Designing a minibinder against flagellar FliJ

A tryptophan stands at the center of the binding site on the flagellar FliJ protein from Rhodobacterales, offering a broad aromatic face to a 63-residue minibinder.

Target sequence: MTDRVQLSQAMEAAYQAAQAAMQDIRAEETALRQSLAELDAQRMASRALPLEQWAAPRAIGADLLWQGWTQRTRQELNVKLAQVLVRKAEKLAALRHAFGRAEAVRRIIEDERKARRKAAQGRDLERDQYLALMNGPTSAGGQNR

Starting binder sequence: MEEIVEKVKKMPADEAWQAFIEIMEDQMKKGVYSEEANKLVMRVYFLAADISKKELEEEKKNG

Predicted complex (target, then binder):
Amino acid sequence: MTDRVQLSQAMEAAYQAAQAAMQDIRAEETALRQSLAELDAQRMASRALPLEQWAAPRAIGADLLWQGWTQRTRQELNVKLAQVLVRKAEKLAALRHAFGRAEAVRRIIEDERKARRKAAQGRDLERDQYLALMNGPTSAGGQNR
Amino acid sequence: MEEIVEKVKKMPADEAWQAFIEIMEDQMKKGVYSEEANKLVMRVYFLAADISKKELEEEKKNG
């Protein structure tokens, strides 16, 4: 009895830990998507610059370096995002498994509790019927009907 | 970071673009994406572009 309650508490703790891990990985995903969106927005802003802003002798070389850097950075962030998405899928599977175990144990405990209450109600009814027989005259108010 | 931006604001356009190149090359040596580094790179890039535009506008007025 106490061992099943301790098991249920352990399963609930494992489920809560899996939820926390899932929240952490979702935060990682959101941060990477936000960085990619910002990088893309900055590249679009750069492409919208008029020719006047390229007049200086070093501007074209600087822009080529910047284009190369942004391309490499975008590739790196996409690799990191792909890795996060793989880990997210694994953590989602772990979360589902932890939830299923916690729910299964909780249901077993509740089913056993219901069974004990039902058995106790039956014994109480039998005792009440026996006591009514032993103690004398008919009283319909004490019978479960 | 604000110190770097304030120095670049005082530069002529070609020097601003050279400062951007040096900042960019320093960040590339580190090889690790950083949100702070990206913000610095972007600020100096668009600042250098703005300085270039202002110099061209000044040349039109004088010439």

That tryptophan is target W66, and W69 lies one helical turn away. Binder helix 2 runs from target R58 past A62 to these rings, while helix 3 passes from W69 over Q42 and S46 to Q53. The binder's connecting loop lies by target T73.

All structures here are computed, and the effects on binding are estimates that no experiment has tested. Each candidate adds one binder mutation to the best design so far and is compared with it.

1. What happens with W17M, in helix 2? Prediction: The mutation strongly destabilizes the modeled complex. Binder W17 rests against target W54, R58, A59 and A62, whereas the methionine candidate cannot be placed reliably on the target. A thin, flexible chain probably cannot cover the surface that the rigid indole ring spans. W17 stays.

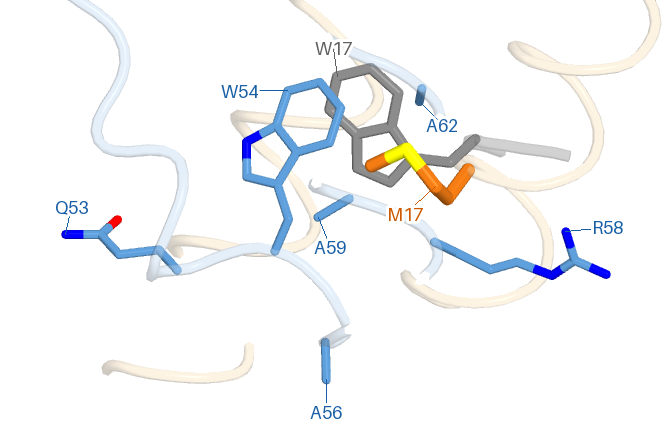
W17M beside target W54, R58, A59 and A62, with the old side chain in gray, the new one in orange and target residues in blue. Only one of the repeated predictions is pictured each time, with dashes for its possible hydrogen bonds; the description keeps to bonds found in a majority of the models.

2. How does Y33F, which removes a hydroxyl from the loop, affect the design? Prediction: The mutation is neutral. Tyrosine lies against target T73 and L77, while phenylalanine touches W69 instead, and other contacts come and go around target W66. The hydroxyl appears dispensable, but removing it brings no advantage, so the starting design is kept.

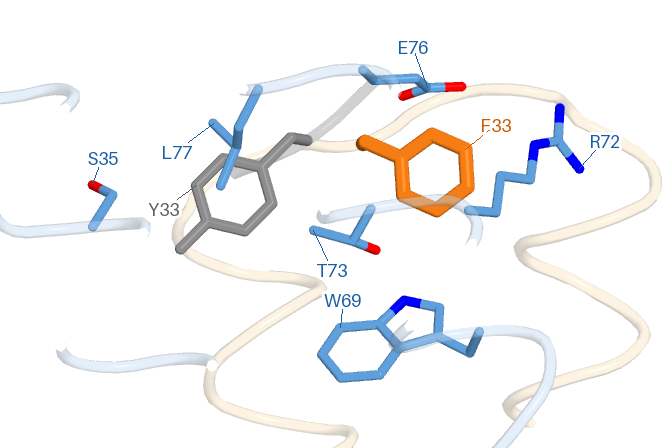
Y33F with target W69, T73, E76 and L77.

3. What does N38L do in helix 3? Prediction: The effect is strongly negative. Binder N38 sits against target W69, and with leucine no dependable binding arrangement emerges. The side chains are similar in size, so the flat shape or polarity of the amide may matter more than added hydrophobicity. The mutation is dropped.

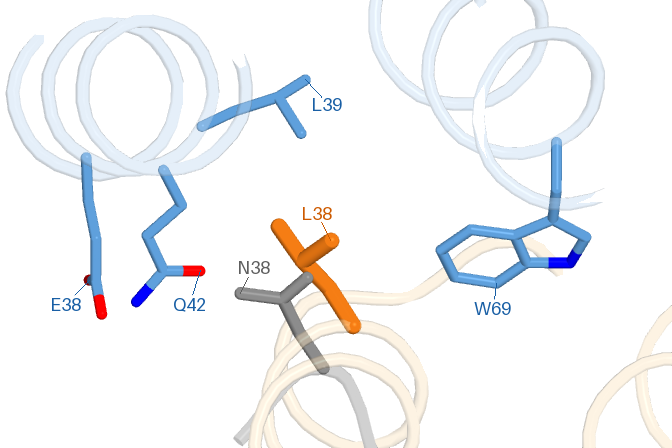
N38L with target E38, L39, Q42 and W69.

4. What if Y33R puts a positive charge in the loop? Prediction: The effect is strongly positive. In place of tyrosine's packing against target T73 and L77, arginine makes a hydrogen bond to T73 and a salt bridge with E76. Its long, charged side chain seems well matched to this polar edge of the site. Packing also shifts elsewhere and may contribute, with binder V41 and F46 reaching target W66. This candidate becomes the best design so far.

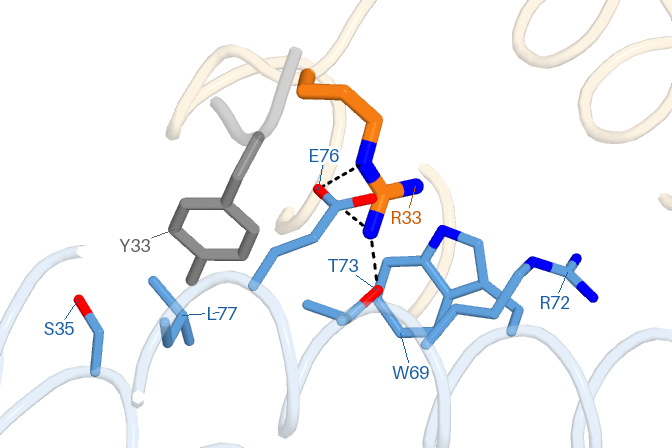
Y33R with target W69, R72, T73 and E76.

5. How does the smaller polar side chain of N38S fare? Prediction: The mutation is highly deleterious. Asparagine touches target W69, but the serine candidate has no trustworthy placement. Serine may be too short to reach the ring. Together with leucine, it suggests that neither polarity nor size alone replaces asparagine, which is retained.

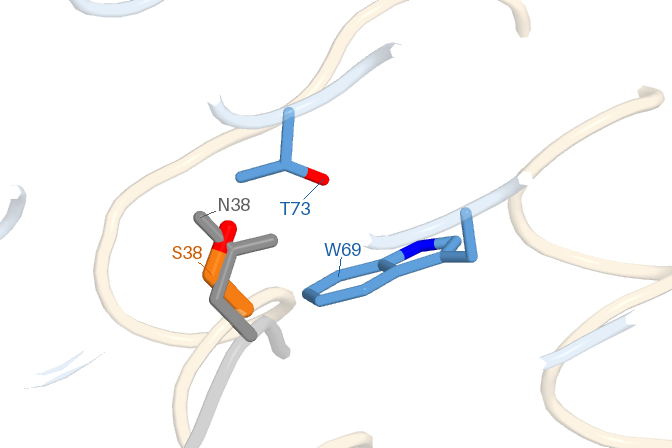
N38S with target W69 and T73.

6. What follows from Y45M, in the middle of helix 3? Prediction: The modeled complex is greatly destabilized. Binder Y45 lies against target S46, L49 and W66 and hydrogen-bonds to D63. With methionine, the binder's position becomes uncertain. Losing both the ring and the hydroxyl is a plausible cause, though this candidate cannot separate the two. Tyrosine stays.

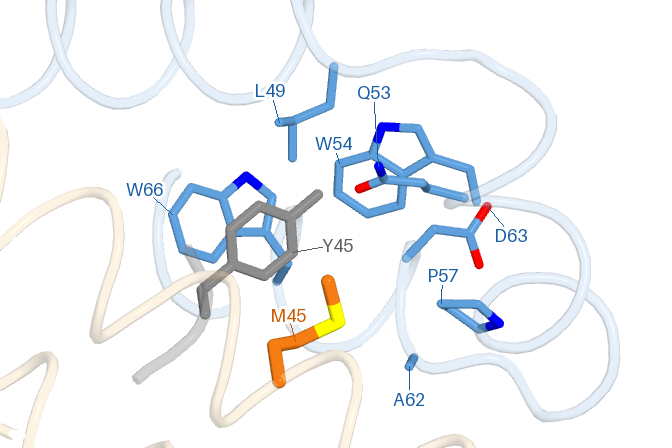
Y45M with target L49, W54, D63 and W66.

7. What comes of placing a large ring in helix 2 with Q18W? Prediction: The effect is large and negative. Binder Q18 touches target R58 and hydrogen-bonds to it, whereas tryptophan finds no lasting partner. Binder D14 and W17 also lose their packing against R58. Although tryptophan can stack on arginine, this site seems better served by an amide that can accept a hydrogen bond. Q18 is kept.

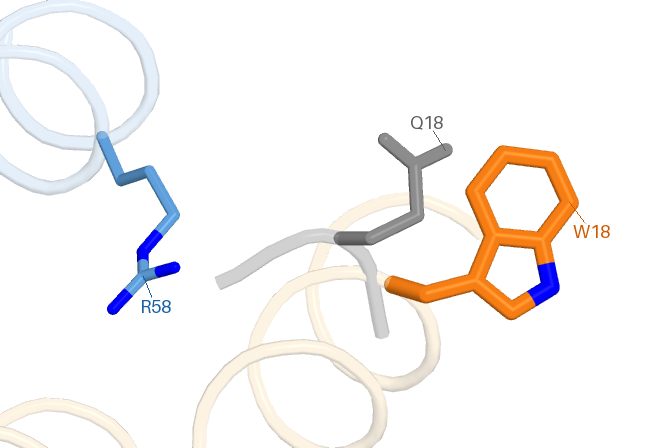
Q18W with target R58.

8. How does the design respond to R33L in the loop? Prediction: The mutation is strongly deleterious. Leucine can form neither arginine's hydrogen bond to target T73 nor its salt bridge with E76, and the candidate has no reliable bound arrangement. This supports the inference that arginine's advantage over the uncharged residues comes from its polar tip. R33 remains.

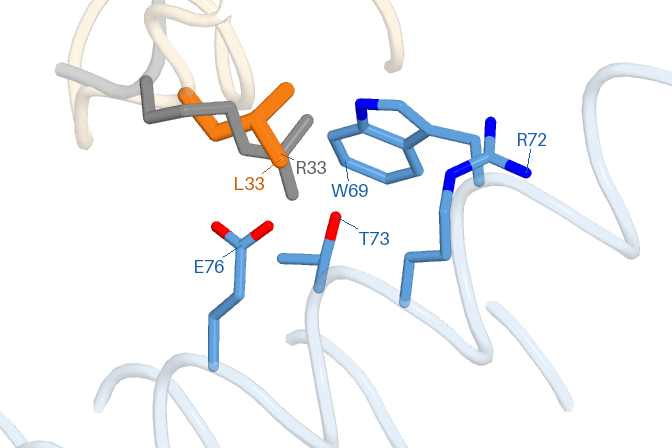
R33L, laid onto the earlier design's pose, with target W69, R72, T73 and E76.

9. What is the effect of F20L, in helix 2? Prediction: The effect is negative. Binder F20 reaches target A62 and W66, while the shorter leucine keeps no consistent contact. Farther along the helix, binder D14 loses its salt bridge with target R58, so the cost may reflect both lost packing and a wider adjustment. The candidate is set aside.

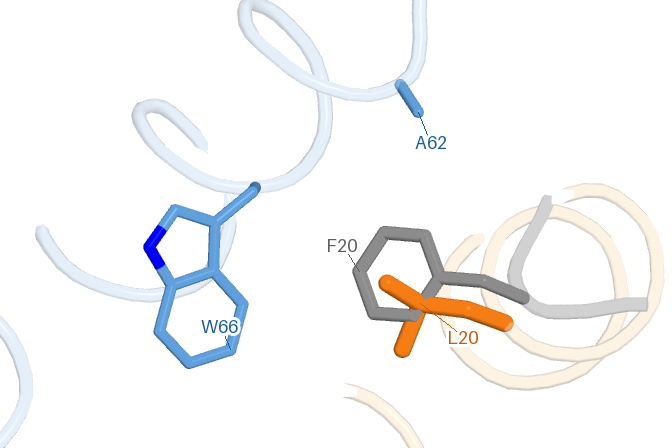
F20L with target A62 and W66.

10. What happens when A49I adds bulk to helix 3? Prediction: It sharply destabilizes the modeled complex. Binder A49 fits against target L49 and Q53, and the isoleucine candidate cannot be positioned with confidence. A branched side chain probably needs more room than this close approach allows. Alanine is kept.

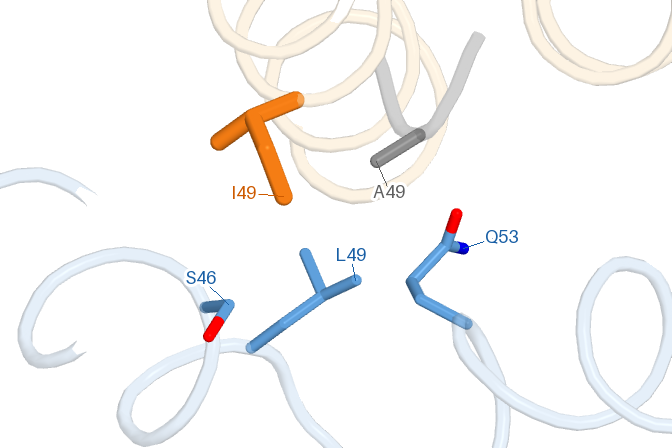
A49I with target S46, L49 and Q53.

11. What does a polar residue in helix 3, through M42N, change? Prediction: The net effect is neutral. Binder M42 contacts target Q42, W66 and W69. Asparagine still touches Q42 and forms hydrogen bonds to Q42 and W66. Binder Q27 and M28 gain packing against target W69, while binder N38 loses it. The gains and losses appear to cancel, and the best design so far is unchanged.

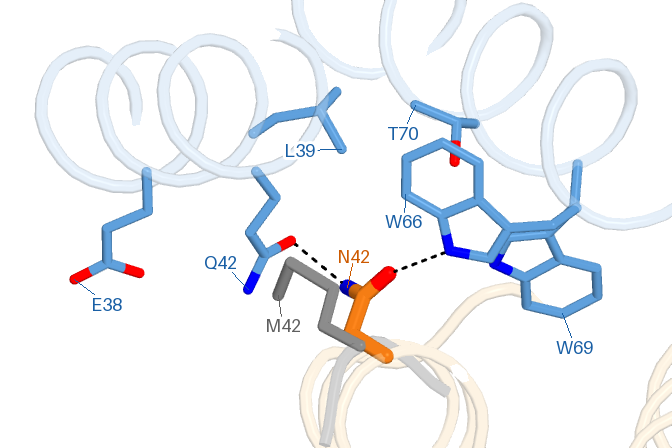
M42N with target Q42, W66 and W69.

12. How does exchanging one ring for another with Y45H turn out? Prediction: The mutation is highly deleterious. Histidine still meets target S46 and W66 but lacks tyrosine's contact with L49 and its hydrogen bond to D63. The salt bridge from binder D14 to target R58 also disappears. Taken with methionine, this suggests that the position needs tyrosine's combination of reach and a polar tip. Y45 stays.

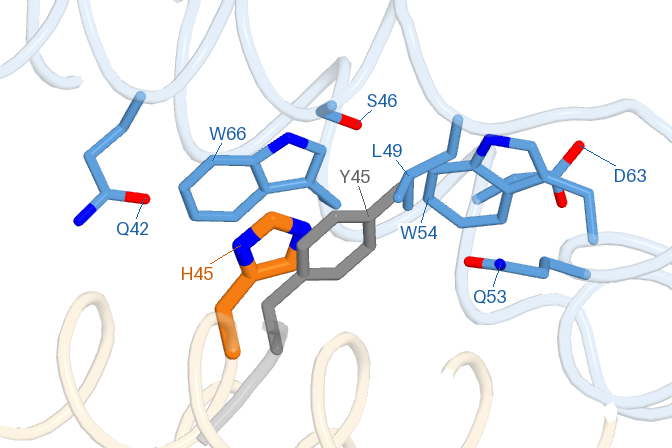
Y45H with target S46, L49, D63 and W66.

13. What if M42P places a proline in helix 3? Prediction: The mutation is beneficial. Proline touches the same target residues as methionine: Q42, W66 and W69. Binder D14 gains contact with target A56, and binder A49 with target W54, but binder R33 approaches the like-charged target R72 and binder L56 leaves target E52. These mixed changes do not clearly explain the gain. Proline often disrupts helices, although here its compact ring might help the helix settle against the target. The candidate, carrying R33 and P42, becomes the best design so far.

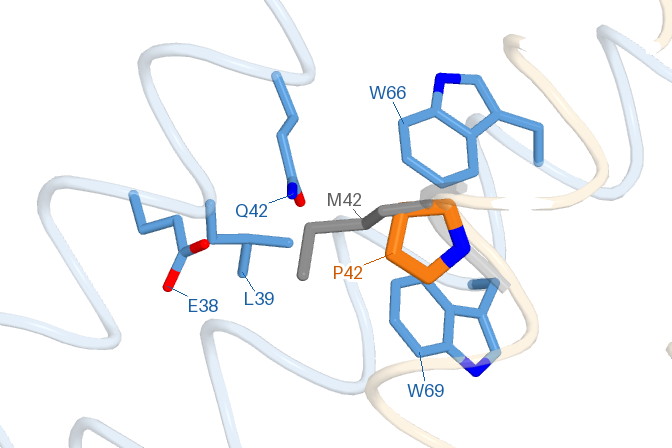
M42P with target Q42, W66 and W69.

14. With P42 in the binder, what does F20L do? Prediction: The mutation is neutral. Phenylalanine contacts target A62 and W66, while leucine only grazes A62. Binder M24 now reaches target W66, possibly compensating, and the salt bridge to target R58 survives. The same mutation was deleterious alongside binder M42, so its cost appears to depend on its surroundings. F20 is retained.

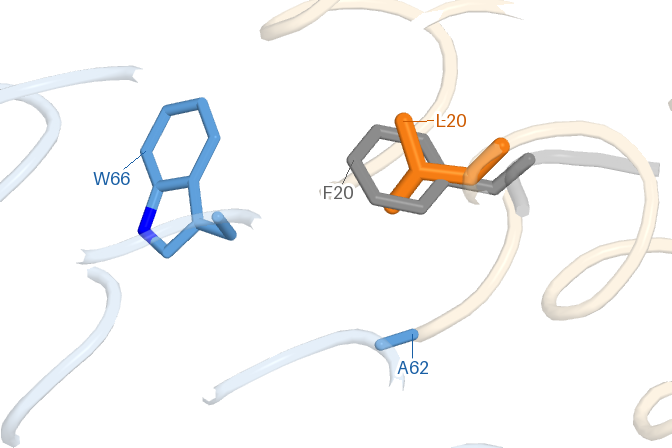
F20L with target A62 and W66.

15. How does L56K behave near the end of helix 3? Prediction: There is no appreciable change. Lysine preserves leucine's contact with target W54 and adds a hydrogen bond to the backbone of Q53. Meanwhile, binder D14 loses contact with target A56 and P57 and its hydrogen bond to the R58 backbone, which may offset the gain. The mutation is not carried forward.

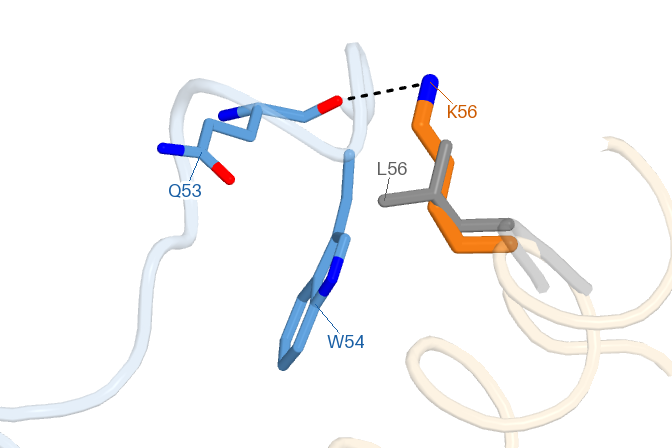
L56K with target Q53 and W54.

16. What results from Q27L, in helix 2? Prediction: The effect is neutral. Binder Q27 hydrogen-bonds to target W69, whereas leucine makes no persistent contact. The bond apparently adds little, perhaps because water can satisfy the same groups. Glutamine stays.

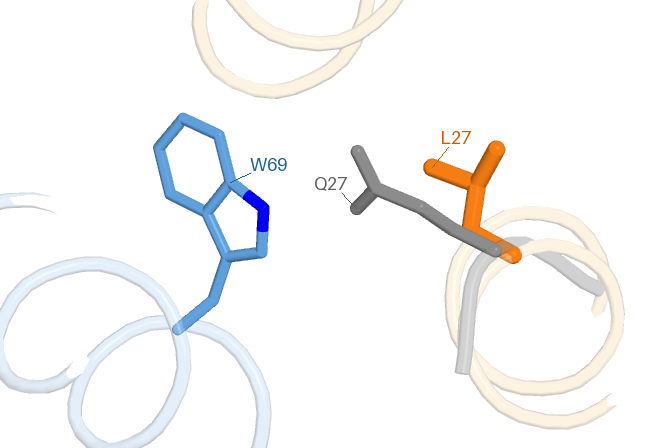
Q27L with target W69.

17. What does an aromatic side chain do in L56F? Prediction: The mutation is neutral. Leucine touches target W54, and phenylalanine touches both W54 and Q53. Binder K53 also reaches target W54, but binder D14 gives up contacts with target A56, P57 and the R58 backbone, as it does with L56K. A similar trade may be at work, and L56 is kept.

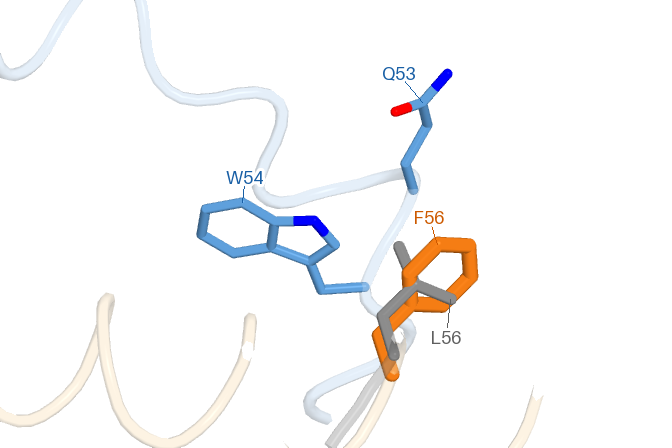
L56F with target Q53 and W54.

The best design overall is candidate 13, which carries Y33R and M42P. It is predicted to be far better than the starting design, and its interface is modeled with confidence.

Final binder sequence: MEEIVEKVKKMPADEAWQAFIEIMEDQMKKGVRSEEANKLVPRVYFLAADISKKELEEEKKNG

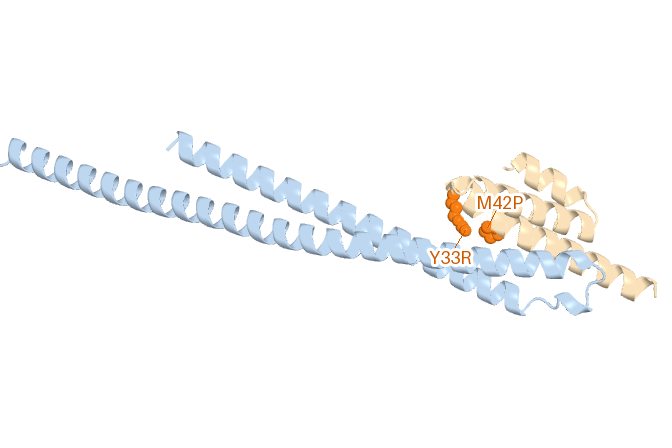
The final complex, with the target in pale blue, the binder in pale orange and the side chains from Y33R and M42P as orange spheres.

For this target, the predictions favor aromatic packing supported by well-placed polar groups. Binder W17 supplies a broad ring against target W54, R58, A59 and A62, and binder Y45 covers target W66 while reaching D63 with its hydroxyl. Binder Q18 and D14 engage target R58, although D14 itself is never varied. In the loop, arginine is favored at binder position 33, where it pairs with target T73 and E76.

Along helix 3, the predictions prefer asparagine at binder position 38, proline at 42 and a small side chain at 49. Binder positions 27 and 56 tolerate the replacements tried, and position 20 accepts leucine without cost only alongside P42. The changes they disfavor are shrinking binder W17 or Y45, adding bulk at 18 or 49, replacing N38 with leucine or serine, and giving up the charge at 33.